# A minibinder against the loops of a pentapeptide repeat protein

The binder covered a patch of neighbouring loops on a pentapeptide repeat-containing protein from a Candidatus Parvarchaeota archaeon. This surface combined hydrophobic side chains with glycines, which leave backbone accessible, alongside arginines, asparagines and a glutamate.

Target sequence: MGIRIFDAKDYHKRLKDKYFWVSLIGINLNEANLEEANLEKGNLRRANLERANLTNANLKEVILEVANLKGVDARKANFYYARLGGSNLEGSNLEKANLRNASLIYSNLKLANLSGSDLRGANLGGACLQGANLEGVIISDNNENDYSLK

Starting binder, 71 residues: MREYVYNLIKRIEEGFRDSPDYEAVSEAVKKFEEGDLEKALEILEEAAKSMNPNDKSTISVLKSAMEWYAQ

A model of the two together, with the target as the first chain:
């Protein structure tokens, strides 16, 4: 597969040097190391991030609609207000991720590890959650249950 | 991923079945299936103008899925 291992740490460093809104629509970042990357407000619609490392990344308000996120490691990533509609998150690790107010409409979360993640305000309409690990997810500010998960 | 995206398009269409916007969404999907992406996107863009915000968000996903599939 051609040049699929561009150094994501170099890319992350350049993003930190400049406030970044540059369109990354359709970019192939398959298996990229984006640990702690700052992709806030980035447009990664339709990007391929299959098995990328997004641990601790800042993805606030990112656009990842219809992105391939199968098998990503996104532990503790910050998806606050992210747009993840239609994304394929099958088998992803979202343990302790911040998903507050994220849109996950029609996303595929089959076999995803969502343990300890914060889903308050998230929109899961039409999402597939078969086999997902939901242990310890935060879905309300009190004891109310999220009936969309039942 | 190609089968996943096609299935996503069909799931979104089905989700509009009981909506007053179903006819437009179904026509757009039909044009897309006929290979006319430009017409499909045009239909969706026009229909979305009168949709509530949640449906507009769903249409954004549908358009992105069609664009992904056609590339």
């Amino acid at each position: 597969m051609g040049i699929r291992i561009f150094d994501a740490k170099d890319y992350h460093k350049r993003l930190k040097d400049k406030y970044f809104w540059v369109s990354l629509i359709g970019i192939n970042l398959n298996e990229a190391n984006l640990e702690e990357a700052n992709l806030e407000k980035g447009n990664l619609r339709r990007a391929n991030l299959e098995r990328a490392n997004l641990t601790n990344a800042n993805l606030k308000e990112v656009i990842l609609e219809v992105a391939n996120l199968k098998g990503v490691d996104a532990r503790k990533a910050n998806f606050y207000y992210a747009r993840l509609g239609g994304s394929n998150l099958e088998g992803s690790n979202l343990e302790k991720a911040n998903l507050r107010n994220a849109s996950l409409i029609y996303s595929n979360l089959k076999l995803a590890n969502l343990s300890g993640s914060d889903l308050r305000g998230a929109n899961l309409g039409g999402a597939c959650l078969q086999g997902a690990n939901l242990e310890g997810v935060i879905i309300s500010d009190n004891n109310e249950n999220d009936y969309s998960l039942k | 991923m190609r089968e996943y995206v096609y299935n996503l398009i069909k799931r979104i269409e089905e989700g509009f079945r009981d909506s007053p916007d179903y006819e437009a969404v179904s026509e757009a999907v039909k044009k897309f299936e006929e290979g006319d992406l430009e017409k499909a996107l045009e239909i969706l863009e026009e229909a979305a103008k009168s949709m509530n915000p949640n449906d507009k968000s769903t249409i954004s996903v549908l358009k992105s899925a069609m664009e992904w599939y056609a590339q």

All structures and binding effects described here were computed, and none was measured.

The binder met the target mainly through helices 1 and 4. Each variant was made from the best design so far and compared with it. Residues belong to the binder unless labelled as the target's.

## Helix 4 and target V66

Owing to A65V, the complex was predicted to weaken greatly. A65, on helix 4, had rested against target V66, and with valine there the binder could not be placed reliably. Valine is bulkier and branches close to the backbone, so it probably lacked room where alanine's methyl group had fitted.

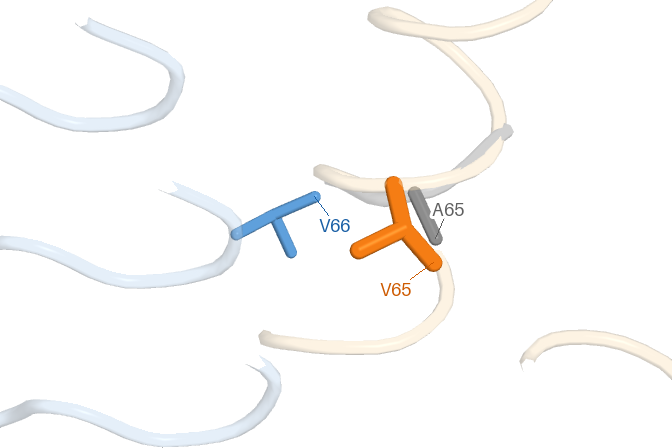
A65V near target V66, overlaid on the earlier design's pose, with the old side chain gray, the new one orange and the target blue. These views use one predicted model apiece and draw its polar contacts as dashes; only those that persist from model to model count as bonds in the text.

Put simply, W68G made the modelled binder stick far less tightly. This helix 4 tryptophan had lain against target R46 and V66, and the variant had no trustworthy bound structure. Glycine removes a broad ring and tends to destabilize helices, either of which could have been responsible. The starting design stayed.

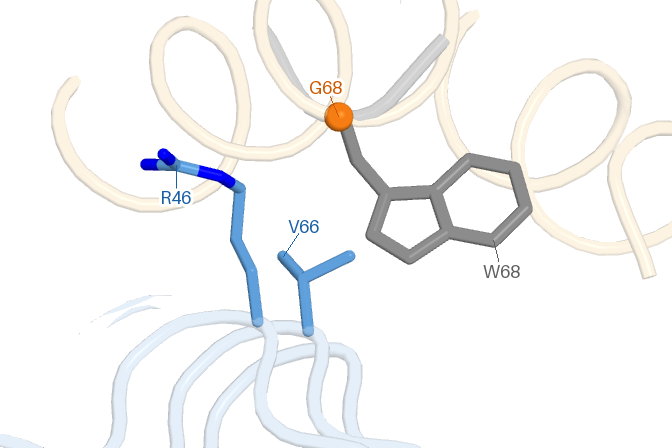
W68G, overlaid on the earlier design's pose, with target R46 and V66.

What K56R and S64A together did to predicted binding was improve it, and both helix 4 mutations were carried forward. Position 56 made no consistent target contact as lysine or arginine. A64 gave up serine's hydrogen bond to target R45 but still touched target R45 and V66, while a backbone hydrogen bond appeared between S60 and target R45. A small, helix-favoring alanine may have let the helix settle better, although neither mutation was tested alone.

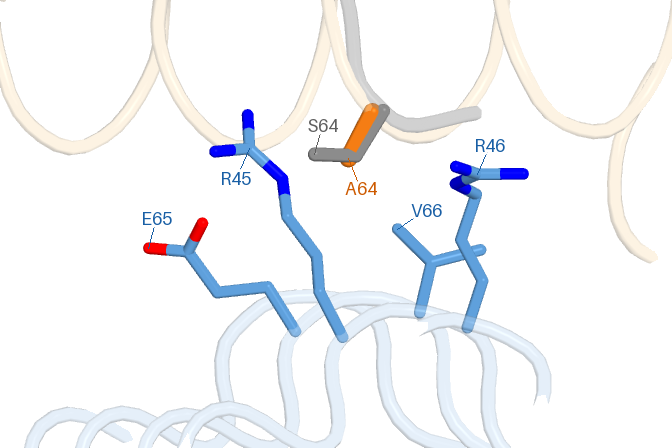
S64A among target R45, R46, E65 and V66.

## Helix 1 and the early turns of helix 4

The call for Y4F with S57H was that computed binding stayed about flat, so neither was kept. On helix 1, phenylalanine lost tyrosine's hydrogen bonds to the backbone of target G86 and S87, yet still touched both, along with target N88 and N108. On helix 4, S57 had only grazed target E65 and I105, whereas histidine leaned on target R83 and I105. Q71 also gained a hydrogen bond to target R46. Gains may have offset losses, or neither may have mattered much.

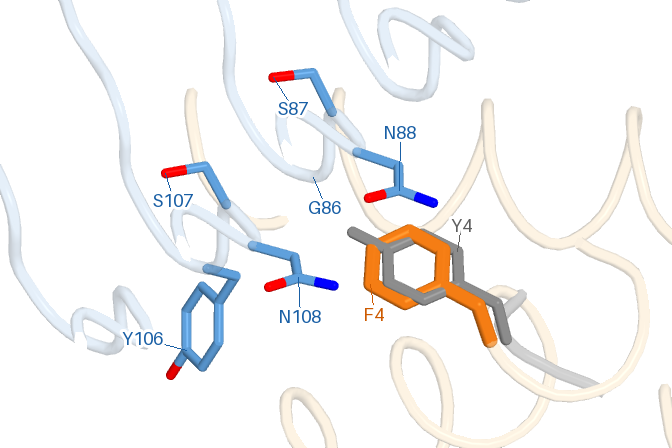
Y4F beside target G86, S87, N88 and N108.

For S57E, predicted binding improved on the best design so far, and the mutation was kept. Where serine had hardly reached the target, glutamate hydrogen-bonded to target S103 and lay against target I105. It also came close to the like charge of target E65. The contacts afforded by its extra length apparently outweighed that repulsion.

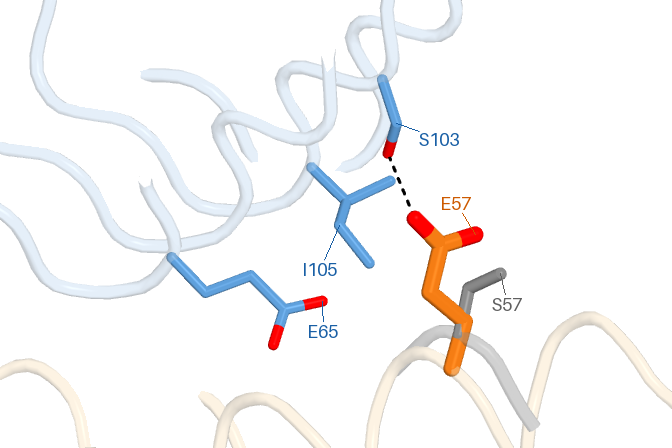
S57E with target E65, S103 and I105.

With L8P and E67P, the binder was expected to rank far below the best design so far. L8, on helix 1, had touched target V66, G86 and Y106, but proline reached only the glycine. On helix 4, position 67 lost its packing and salt bridge with target R46. Y4 lost its hydrogen bonds and M1 left target N68, while Y6 picked up target N88, Y106 and S107, suggesting that helix 1 had shifted. Proline interrupts helical hydrogen bonding, so either mutation could have distorted the binder.

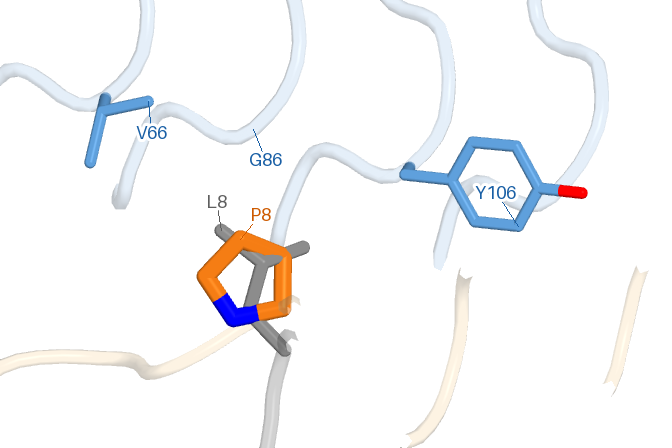
L8P facing target V66, G86 and Y106.

After Y6L and T58K, the modelled complex held together much as before, and the pair was not adopted. Position 6, on helix 1, had no lasting target contact with either side chain. Position 58, on helix 4, touched target Y106 in both designs, perhaps because lysine's hydrocarbon stem could stand in for threonine.

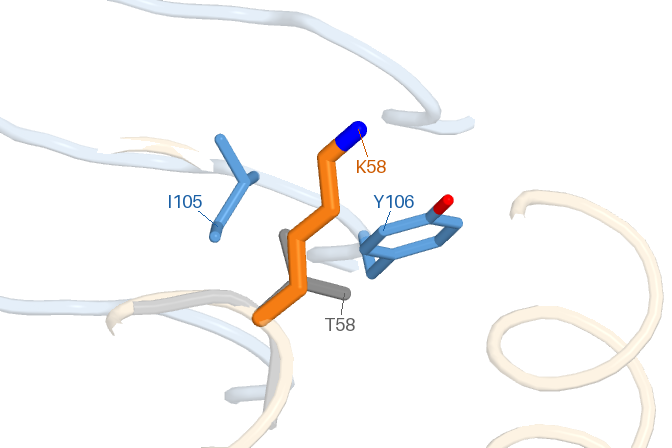
T58K next to target I105 and Y106.

In short, R11L was predicted to make the binder hold on far less tightly. In the best design so far, this helix 1 arginine hydrogen-bonded to the backbone of target G126. Leucine lay against target Y106 instead, and its side chain had no donor to offer. Hydrophobic contact alone seemed a poor substitute for that polar link.

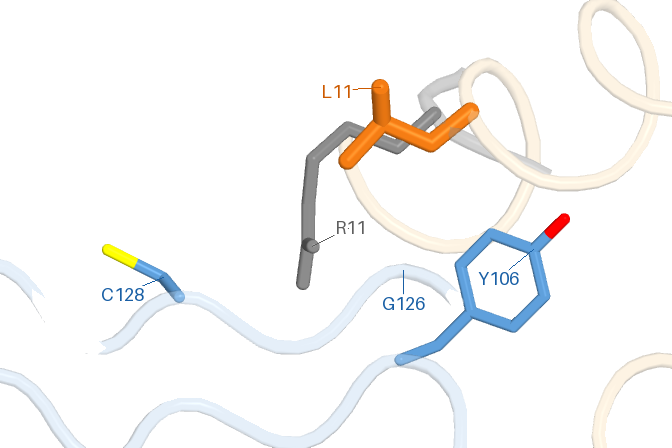
R11L near target Y106, G126 and C128.

## Both helices, from target R45 to G126

What A65M with E67K did to computed binding was reduce it sharply. A65 had touched target V66 and E67 had formed a salt bridge with target R46, but the variant gave no dependable arrangement to inspect. Methionine may have crowded position 65, as suspected for valine, while lysine would have put a positive charge near an arginine. The two effects could not be separated.

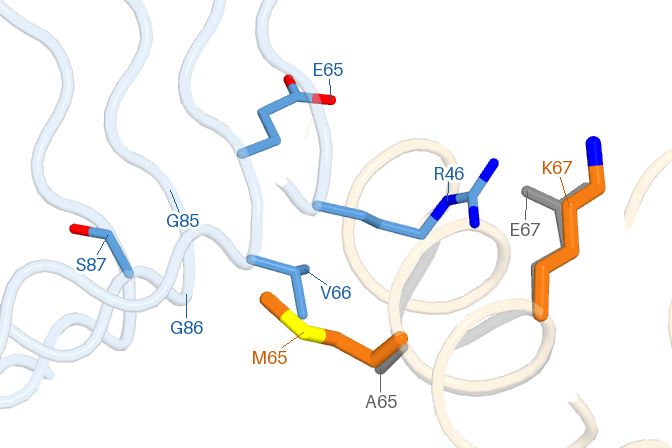
A65M and E67K, overlaid on the earlier design's pose, with target R46, E65, V66 and G86.

The verdict on L8F with W68L was that predicted binding went far down. F8 kept target G86 and Y106 but lost target V66, and L68 still touched target R46 as tryptophan had. Once again Y4's hydrogen bonds and M1's contact with target N68 disappeared. The rigid phenyl ring may have displaced helix 1, though the smaller side chain at 68 could also have contributed.

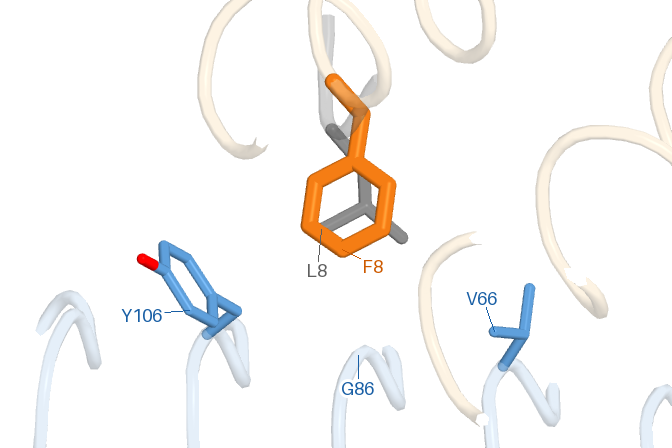
L8F with target V66, G86 and Y106.

For V61Q, modelled binding deteriorated badly relative to the best design so far. V61, on helix 4, had nestled against target E65, G85 and I105, and no convincing placement emerged with glutamine. A longer, polar side chain probably fitted poorly there, since burying an amide is costly without hydrogen-bond partners.

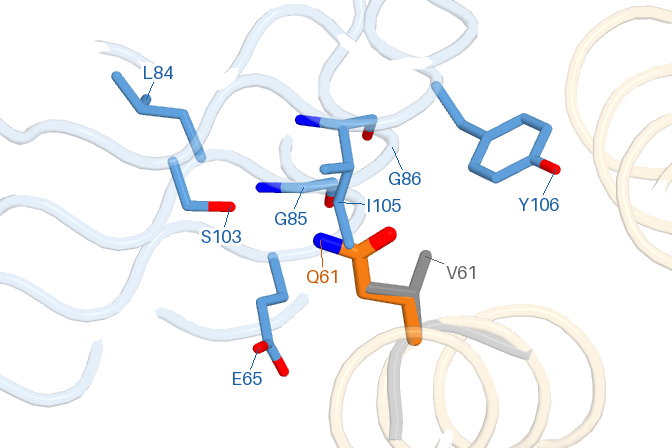
V61Q, overlaid on the earlier design's pose, among target E65, G85 and I105.

With R11K and M66I, the binder ranked above the best design so far in predicted binding, and both were carried forward. Lysine preserved the hydrogen bond to the backbone of target G126 and added contact with target Y106, combining what arginine and leucine had each offered. Position 66, on helix 4, had no regular target contact before or after. Lysine was thus the more visible explanation, but isoleucine could have helped through the binder's own fold.

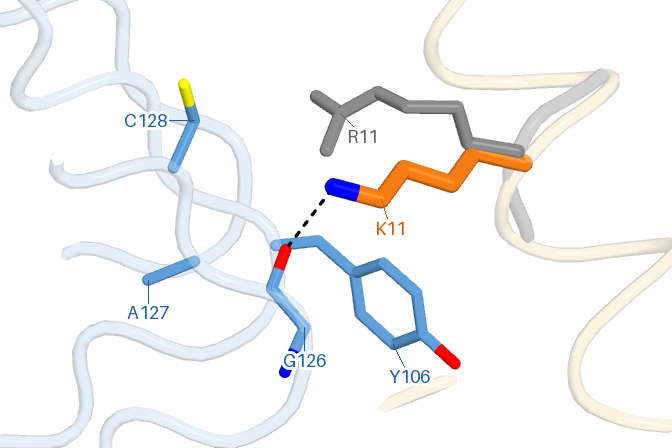
R11K beside target Y106, G126, A127 and C128.

Owing to M1S and V61Y, the complex was expected to be much weaker. M1, just ahead of helix 1, had touched target N68, and V61 had sat against target E65, G85 and I105. The variant's position on the target was too uncertain to read new contacts. Tyrosine was plausibly too large for position 61, consistent with the glutamine result, although losing methionine may have added to the cost.

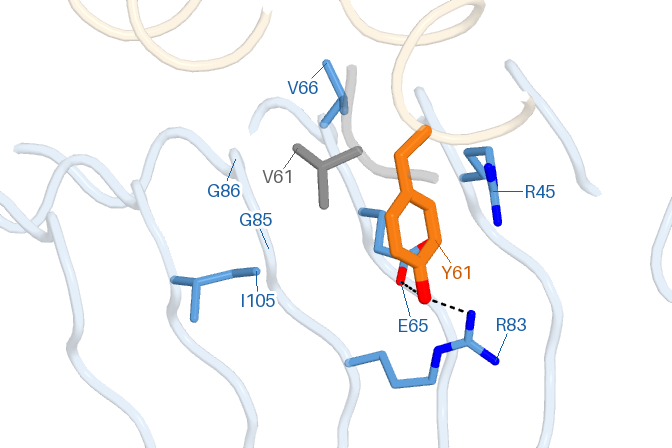
V61Y with target E65, V66, G85 and I105.

Simply put, Y4W loosened the binder's predicted grip. Tryptophan touched target G86 and N108 but lost target N88 and the hydrogen bonds to the backbone of target G86 and S87. New contacts from M1 to target N88 and from W68 to target V66 did not compensate. Because the Y4F variant had lost those bonds without an overall penalty, albeit alongside S57H, the larger ring's fit may have mattered as much as the missing hydroxyl.

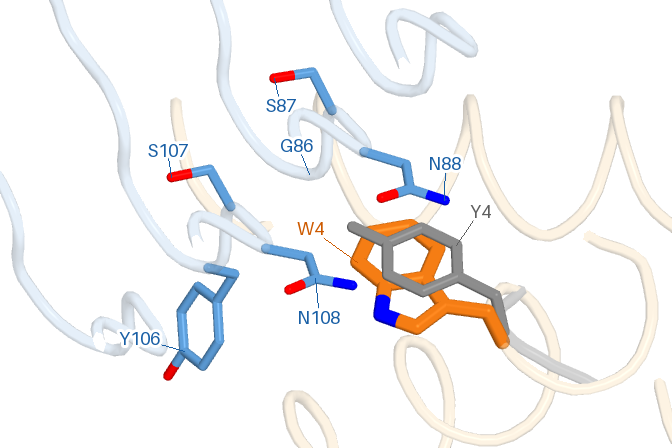
Y4W against target G86, S87, N88 and N108.

The effect of L8M with I12V on computed binding was a large reduction. M8 kept target V66 and G86 but lost target Y106, which its helix 1 neighbour at position 12 still touched as valine. Swapping branched leucine for flexible methionine while shortening isoleucine may have loosened the packing around that tyrosine, though the contacts did not fully explain so large a drop.

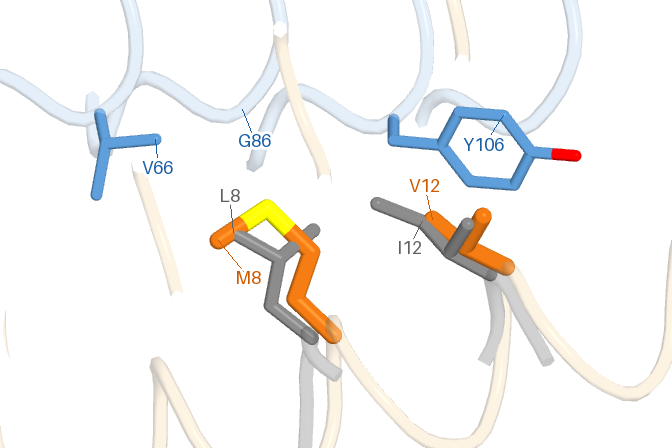
L8M and I12V near target V66, G86 and Y106.

The call for K63W with A64Q was that predicted binding went down, and neither helix 4 mutation was kept. K63 had just brushed target R45, and tryptophan found no stable contact. Q64 still touched target R45 and V66 and added a hydrogen bond to target R46. However, target R45 lost its backbone hydrogen bond with S60 and the salt bridge it had by then formed with E67, and Q71 lost its bond to target R46. The added bulk may have disturbed this polar network.

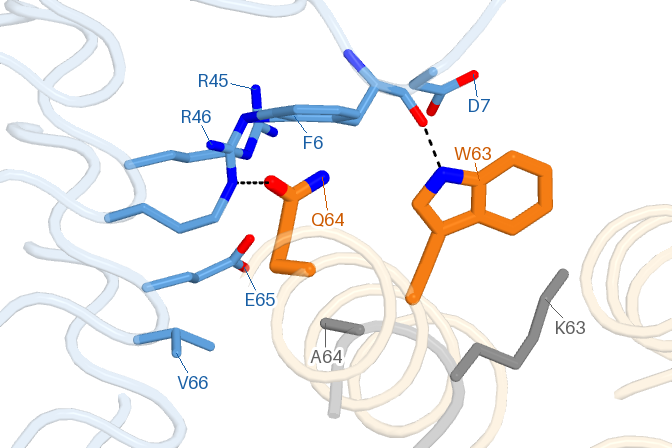
A64Q and K63W with target R45, R46, E65 and V66.

## The interface as a whole

The best design overall carried R11K, K56R, S57E, S64A and M66I. It was predicted to bind far better than the starting design, with a confidently modelled interface.

Final binder: MREYVYNLIKKIEEGFRDSPDYEAVSEAVKKFEEGDLEKALEILEEAAKSMNPNDRETISVLKAAIEWYAQ

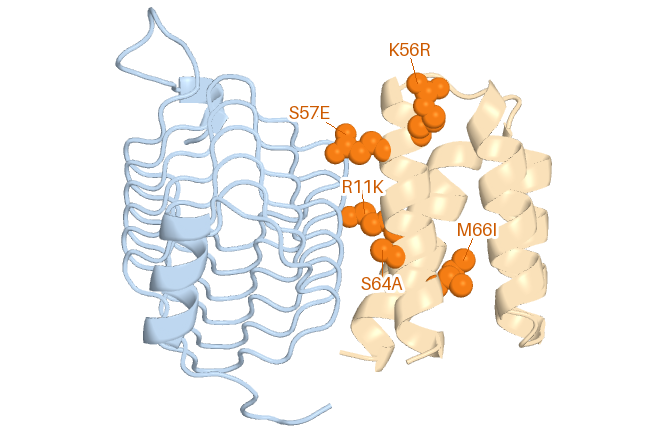
The whole final complex, with the target pale blue, the binder pale orange and the side chains that differ from the start as orange spheres.

On helix 4, the predictions favored compact, nonpolar side chains: valine at 61 against target G85 and I105, and alanines at 64 and 65 near target V66. Around them, they favored glutamate at 57 reaching target S103, tryptophan at 68 against target R46, and the polar links from S60, E67 and Q71 to target R45 and R46.

On helix 1, they favored leucine at 8 spanning target V66, G86 and Y106, with I12 alongside. Position 4 suited tyrosine, and possibly phenylalanine, better than tryptophan. Position 11 suited a long hydrogen-bond donor, such as lysine, able to reach the backbone of target G126.

The predictions argued against larger residues at 61 or 65, glycine at 68 and a purely hydrophobic side chain at 11. On the less certain evidence of paired mutations, they also disfavored prolines in the helices, replacing L8, added bulk at 63 and 64, and a positive charge at 67 facing the target's arginines.